An arginine on a helix of the target, the large ribosomal subunit protein bL28 from Myxococcia, marked out the binding site. Its positive charge sat close to a short strand and a hydrophobic patch. The binder was a nanobody, numbered here sequentially rather than by an antibody scheme. All structures and binding effects described were computed, and none was measured.

Target sequence: MAKCQLTGKQRLVGNNVSHANNKTKRVQKANIQWKRLWVPEEEKFVRLQVSARAMRTVTRMGLYAFIKKNGLRYKDFGLVGPAN

Starting nanobody: EVQLVESGGGLVQAGGFLRLSCELRGSTSSLNTAAWFRQAPGKEREFVAGMDDDTLYAEFVKGRFTISRDNAKSTVYLQMSSLKPEDTAIYFCARLKVLIVVGGPSAADYWGRGTQVTVSS

In silico complex, binder last:
Amino acid sequence: MAKCQLTGKQRLVGNNVSHANNKTKRVQKANIQWKRLWVPEEEKFVRLQVSARAMRTVTRMGLYAFIKKNGLRYKDFGLVGPAN
Amino acid sequence: EVQLVESGGGLVQAGGFLRLSCELRGSTSSLNTAAWFRQAPGKEREFVAGMDDDTLYAEFVKGRFTISRDNAKSTVYLQMSSLKPEDTAIYFCARLKVLIVVGGPSAADYWGRGTQVTVSS
């Protein structure tokens, strides 16, 4: 779908500011947000509620390594964890 | 030696207020990532509120508690309002390696001794 290409919208942008930017409202609402993450080692998604800083770290190293490095438990995330 | 020292707990009536404090002592480290947990009798320790650059609150807190900090004093606060009897618990301060709600207790590298909060009906 090529909506993006739509030109006119380029948004003057920043400027349809007055549309009271939905983003701003969403940011407020998202203070309770969960975030989904694909875990390749178990071929499933998990949901996390973490700070933005923590999420950047998880994204960088992957959830498996993150769990191991921080002494967390795989089962708390709905994961089985590495085989013996 | 690193110590986390909580204070501010006590007995209050439902609807009341308390301000908990947690001071990091005995270390040049800062409270980079800190959180409050609570544990009621017969229950597991559960996340209440925490902060790094962001703040996170457990769903049950929404609107009633506010976490803040004073970096110059290496102190984190939990301002509690509209307290309910079900908020009765020992409240623990922790320094965390990462700010995460689920599995949070395992993220702690230091715990305080806890401060009792009792809310009477």

In the starting model, the binder's CDR1 and CDR2 met that arginine, target Arg53. CDR3 made backbone hydrogen bonds to target Gln49 and Ser51 and reached the patch around target Phe66 and Phe77. Each trial was built on, and compared with, the best design so far, called the parent sequence.

Trial 1 made Asp52→Tyr/Ile100→Leu in the binder. Asp52 had hydrogen-bonded to target Ser51 and leaned on Arg53, while Ile100 lay against target Val50 and Phe77. What the pair did was sharply reduce predicted binding. No reliable pose emerged, so neither the bulky ring nor the altered branching could be singled out.

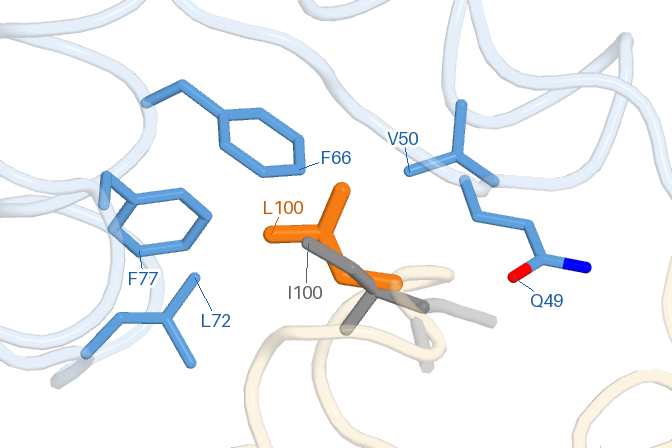
Ile100→Leu overlaid on the parent pose, with the old side chain gray, the new one orange, and target Val50, Phe66 and Phe77 blue. In every panel, a dashed line is a polar contact in that particular model; the text goes by what most predictions agree on, which may be fewer bonds.

Trial 2 made Asp53→Gln/Tyr57→His/Leu99→Ala. Asp53 had formed a salt bridge with target Arg53, Tyr57 had grazed target Gln49, and Leu99 had rested on target Ser51, bonding backbone to backbone. With these in place, the target was predicted to be engaged far worse than by the parent sequence. The binder could not be placed with confidence, and losing the charge at 53 may have contributed.

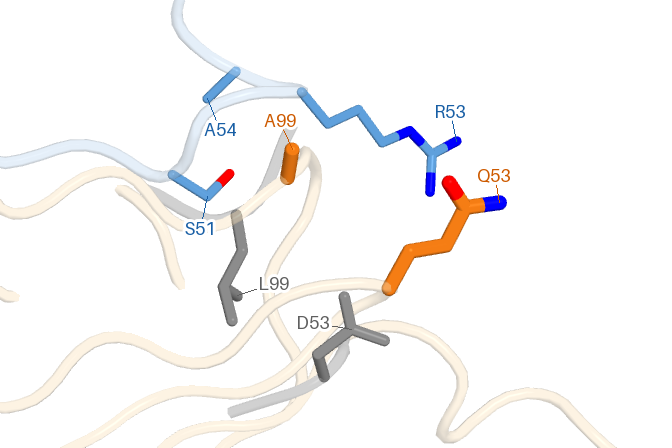
Leu99→Ala and Asp53→Gln with target Ser51, Arg53 and Ala54.

Trial 3 combined Asn32→Lys/Ala34→Val/Val101→Ala. Asn32 had hydrogen-bonded to target Arg53, Ala34 had no lasting contact, and Val101 had lain against target Gln49 with a backbone hydrogen bond. Relative to the parent sequence, this made a poorer binder in the model. The pose shifted and Lys32 had no stable partner, though Ala101 kept its hold on target Gln49. Binder Asp54 left target Ser51 while other contacts formed, leaving no clear cause.

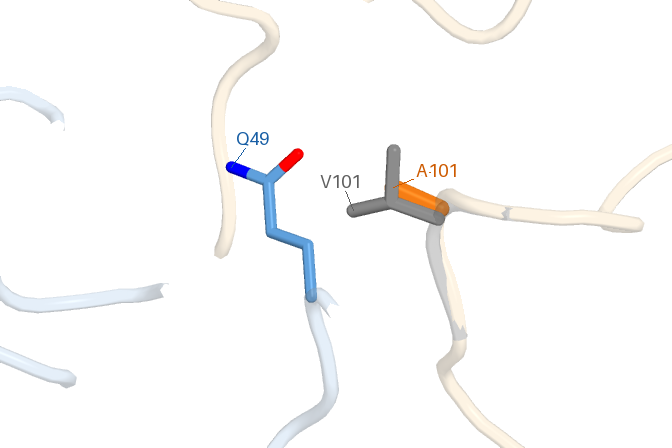
Val101→Ala beside target Gln49, with the parent overlaid on the new pose.

Trial 4, Asn32→His/Tyr57→Arg, replaced the asparagine bonded to target Arg53 and the tyrosine skimming target Gln49. The binder bearing both was predicted to stick far worse than the parent sequence. It had no dependable pose from which to read a reason.

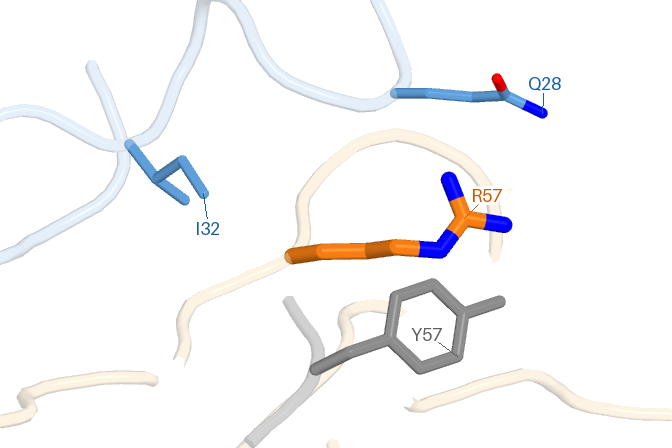
Tyr57→Arg with target Gln28 and Ile32.

Trial 5 made only Asp52→Phe, at the aspartate touching target Ser51 and Arg53. According to the prediction, this made the binder far worse at holding the target, with no settled pose. A phenyl ring offers neither a hydrogen bond to serine nor a countercharge to arginine, and it may also have been too large.

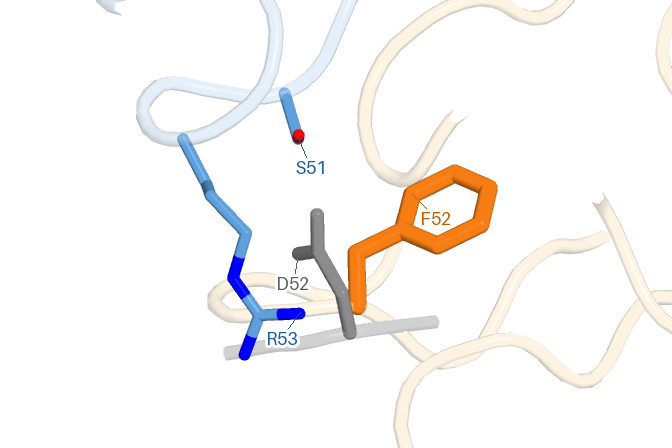
Asp52→Phe overlaid on the parent pose, with target Ser51 and Arg53.

Trial 6 made Asp54→Ser/Val98→Arg. Asp54 had touched target Ser51 and hydrogen-bonded to the backbone of target Ala52, and Val98 had sat against target Phe66 and Asn70. With this pair, the binder was expected to bind far less avidly, and its placement became uncertain. Serine may have been a poor stand-in for the carboxylate, or arginine unsuited to the hydrophobic patch.

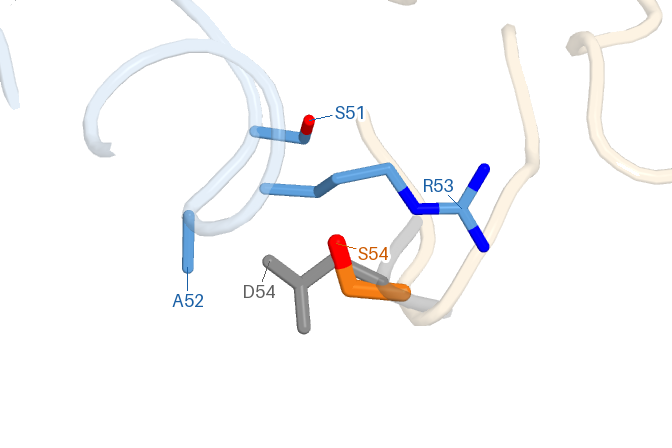
Asp54→Ser overlaid on the parent pose, with target Ser51, Ala52 and Arg53.

Trial 7 made Leu56→Phe/Val101→Met/Gly103→Ile. Leu56 had contacted target Val50, Val101 had paired with target Gln49, and Gly103 had brushed target Leu72 and Asp76. The net effect was a large drop in computed binding. No trustworthy pose was found, but since every substitution added bulk, crowding was plausible.

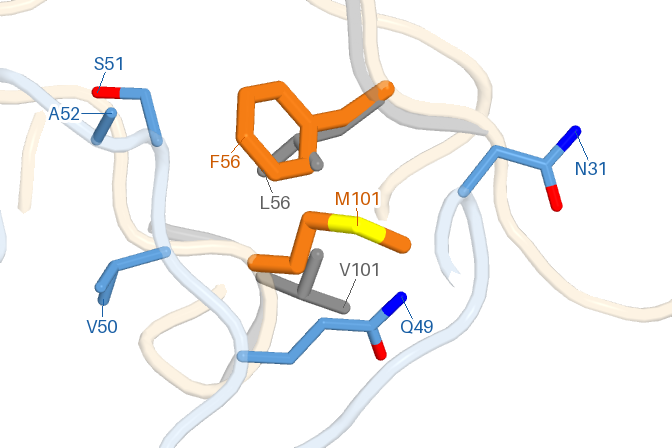
Leu56→Phe and Val101→Met overlaid on the parent pose, with target Asn31, Gln49 and Val50.

Trial 8 made Asn32→Lys alone, again at the hydrogen bond to target Arg53. With it in place, the modelled target was engaged about as well as by the parent sequence, which was retained. Lys32 only grazed the arginine. The hydrogen bond therefore seemed dispensable, and the decline in trial 3 probably involved the other substitutions.

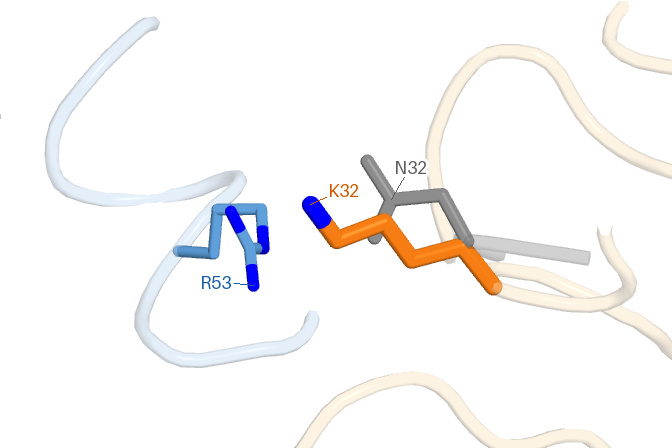
Asn32→Lys beside target Arg53.

Trial 9 paired Asp52→Tyr/Leu56→Phe, where the aspartate had met target Ser51 and Arg53 and the leucine target Val50. Relative to the parent sequence, this gave a far poorer predicted binder, without a credible pose. Every variant with an aromatic residue at 52 had fared similarly, so Phe56 could not be judged separately.

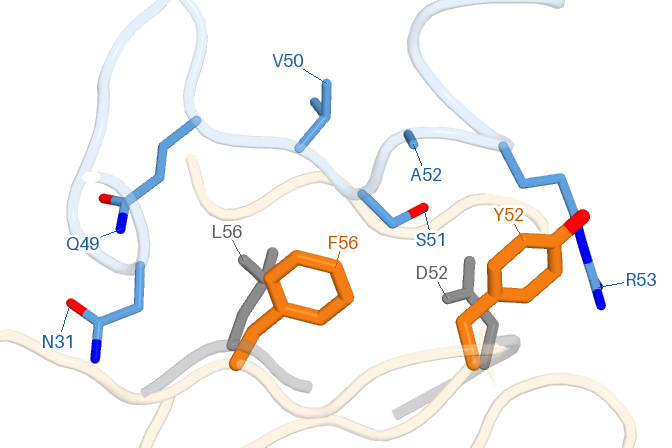
Leu56→Phe and Asp52→Tyr overlaid on the parent pose, with target Val50, Ser51 and Arg53.

Trial 10 made Asn32→Asp/Val101→Ile, at the residues bonded to target Arg53 and Gln49 respectively. The binder bearing them was predicted to stick better than the parent sequence, and both were carried forward. Asp32 formed a salt bridge with the arginine, and Ile101 kept the valine's contacts. The pose shifted, bringing binder Val98 onto target Ala54 and binder Val102 onto target Phe77, while binder Ser106 eased off target Leu72. Charge pairing, closer packing or both may have helped.

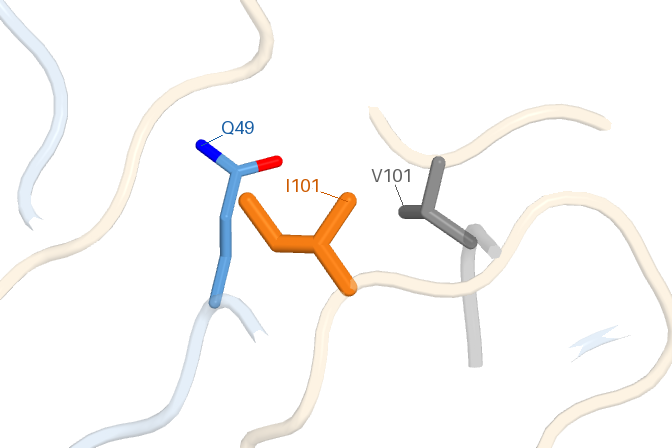
Val101→Ile beside target Gln49.

Trial 11 made Asp53→Lys/Ser106→Arg. Asp53 had been salt-bridged to target Arg53, and Ser106 had just reached target Leu72. By the prediction, the binder became far worse at holding the target. In a shifted pose, Lys53 hardly met target Arg53, and Arg106 lay against the like-charged target Arg73. Replacing the salt bridge with facing positive charges was the likelier cause, though it was not isolated.

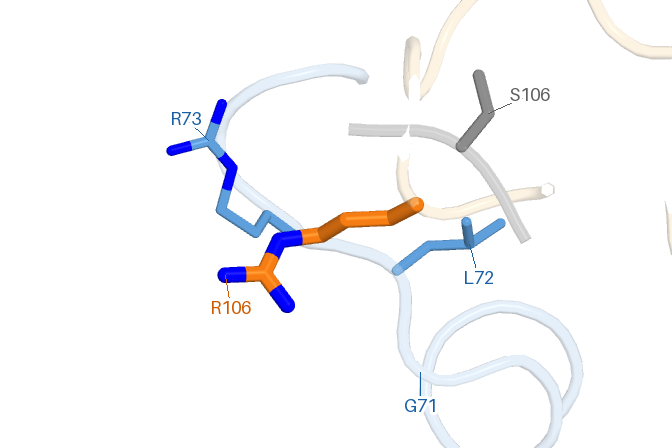
Ser106→Arg with target Gly71, Leu72 and Arg73, the parent overlaid on the new pose.

Trial 12 made Lys97→Gln/Ile100→Ser, where Lys97 had rested against target Asn70 and Ile100 against target Val50. With both changed, the binder was expected to bind much less avidly. No pose was well supported. A small polar serine may have left hydrophobic surface uncovered, although the lost lysine could also have mattered.

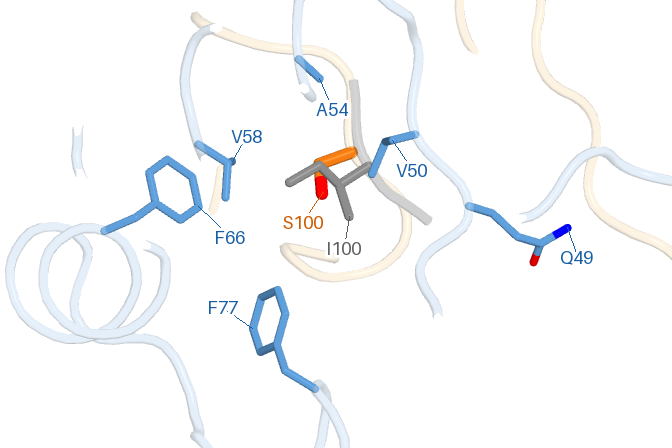
Ile100→Ser overlaid on the parent pose, with target Val50, Val58, Phe66 and Phe77.

Trial 13 made Asp54→Glu/Thr55→Gln/Leu99→Thr. Asp54 had engaged target Ser51 and Ala52, Thr55 had no persistent partner, and Leu99 had paired with target Ser51. What these did was greatly reduce predicted binding, leaving the pose unresolved. A longer acid or a β-branched threonine might have disturbed the hydrogen bonds around target Ser51.

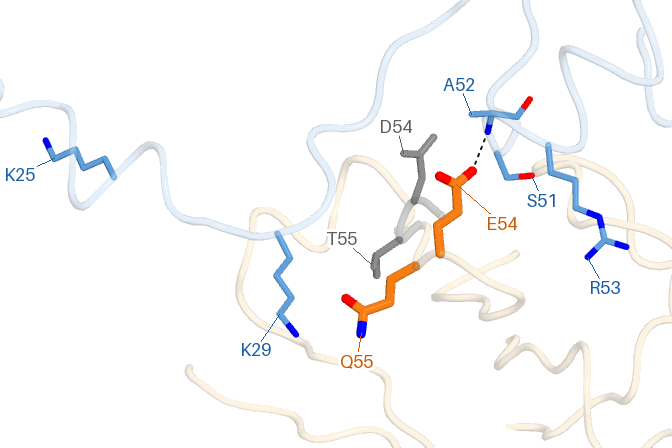
Asp54→Glu and Thr55→Gln with target Lys29, Ser51, Ala52 and Arg53.

Trial 14 changed that unpartnered threonine alone, as Thr55→Ile. With isoleucine in place, the target was engaged better in the model than by the parent sequence, and the substitution was kept. Ile55 made only glancing contact with target Asn31, too little to explain the gain.

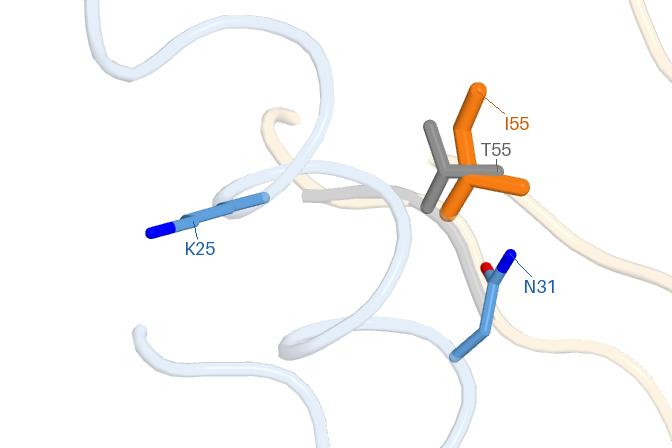
Thr55→Ile with target Lys25 and Asn31.

Trial 15 made Leu56→Ile/Val102→Pro/Ser106→Arg. Leu56 had lain on target Val50, Val102 on target Phe77, and Ser106 lightly on target Leu72. Relative to the parent sequence, these made a better predicted binder, and all were carried forward. The pose shifted, with Ile56 against target Ile32 and Gln49, and Pro102 against target Asp76 and Phe77. Arg106 hydrogen-bonded to the backbone of target Gly71 and lay along target Leu72 and Arg73 despite the like charge.

Binder Ile55 and Tyr57 also gained backbone hydrogen bonds to target Ile32 and Asn31 respectively, while binder Val98 and Ala107 lost some packing. The wider CDR2 contact may have driven the gain, but no substitution could be credited alone.

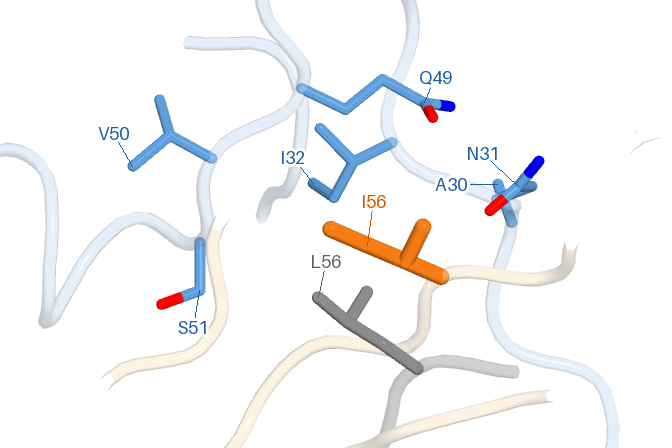
Leu56→Ile with target Asn31, Ile32, Gln49 and Val50.

Trial 16 made Lys97→Ser/Ile101→Val. Lys97 had hydrogen-bonded to the backbone of target Asn70, and Ile101 had touched target Trp34 and Gln49, pairing with the latter's backbone. The resulting binder was predicted to stick worse than the parent sequence. Ser97 scarcely reached the asparagine, and Val101 kept only the backbone bond. The shorter side chains probably gave up more than new packing elsewhere repaid.

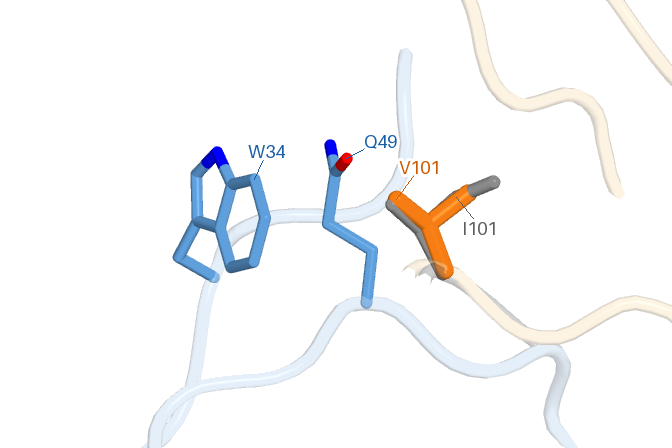
Ile101→Val with target Trp34 and Gln49.

Trial 17 made Tyr57→Pro/Ile100→Leu/Ile101→Met. Tyr57 had touched target Asn31 and bonded to it through its own backbone. Ile100 had covered target Val50, Phe66 and Phe77, and Ile101 had met target Trp34 and Gln49. According to the prediction, the binder became far worse at holding the target. Leu100 kept the same partners, Met101 lost the tryptophan, and Pro57 touched target Ile32, from which binder residues 54 to 56 came away. Proline lacks a backbone NH and restricts the chain, so it may have rearranged CDR2.

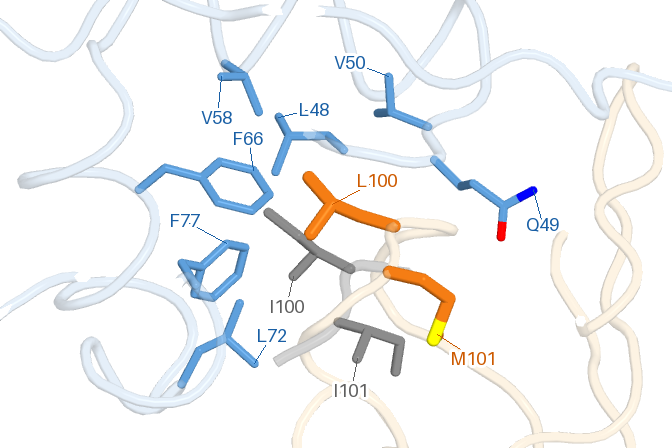
Ile100→Leu and Ile101→Met with target Gln49, Val50, Phe66 and Phe77.

Trial 18 made Val98→Phe, at the valine against target Phe66 and Asn70. With it, the binder was expected to bind much as before, and the parent sequence stood. Phe98 additionally reached target Ala54 and Thr57, but binder Ile101 lost target Trp34, perhaps an even trade.

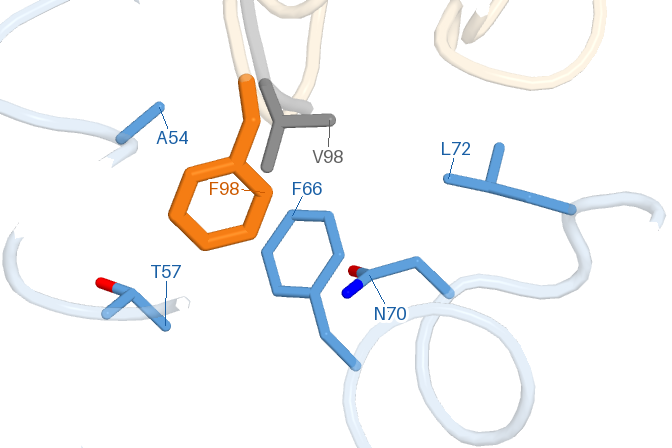
Val98→Phe with target Ala54, Thr57, Phe66 and Asn70.

The best design overall came from trial 15. It carried Asn32→Asp/Thr55→Ile/Leu56→Ile/Val101→Ile/Val102→Pro/Ser106→Arg and was predicted to bind far better than the starting nanobody.

Final sequence: EVQLVESGGGLVQAGGFLRLSCELRGSTSSLDTAAWFRQAPGKEREFVAGMDDDIIYAEFVKGRFTISRDNAKSTVYLQMSSLKPEDTAIYFCARLKVLIIPGGPRAADYWGRGTQVTVSS

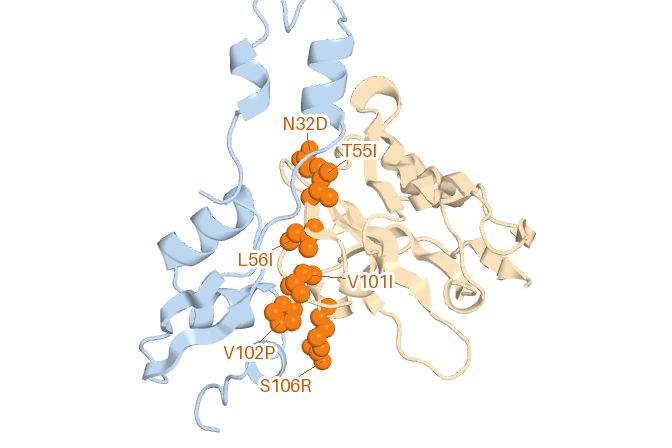
The whole final complex, with the target pale blue, the binder pale orange and the substituted side chains as orange spheres.

The predictions favored short acidic side chains around target Ser51, Ala52 and Arg53, supplied by binder Asp52, Asp53 and Asp54. Every variant that changed one fared far worse, although only position 52 was tested alone. Binder position 32 was more tolerant, and its salt bridge was absent from the final model, where binder Thr33 hydrogen-bonded to the arginine. Isoleucine was favored at binder position 55, and Ile55, Ile56 and Tyr57 together engaged target Asn31 and Ile32.

In CDR3, the predictions favored backbone pairing of Leu99 and Ile101 with target Ser51 and Gln49, plus hydrophobic side chains at 98, 100 and 102 over target Val50, Phe66 and Phe77. Either valine or phenylalanine served at 98, and isoleucine at 101 could reach target Trp34. At the edge, the long side chains of binder Lys97 and Arg106 bonded to the target backbone. The clearest thing to avoid was an aromatic residue at binder position 52. On the weaker evidence of combined substitutions, the predictions also disfavored positive charge at 53 or 98, proline at 57 and a small polar residue at 100.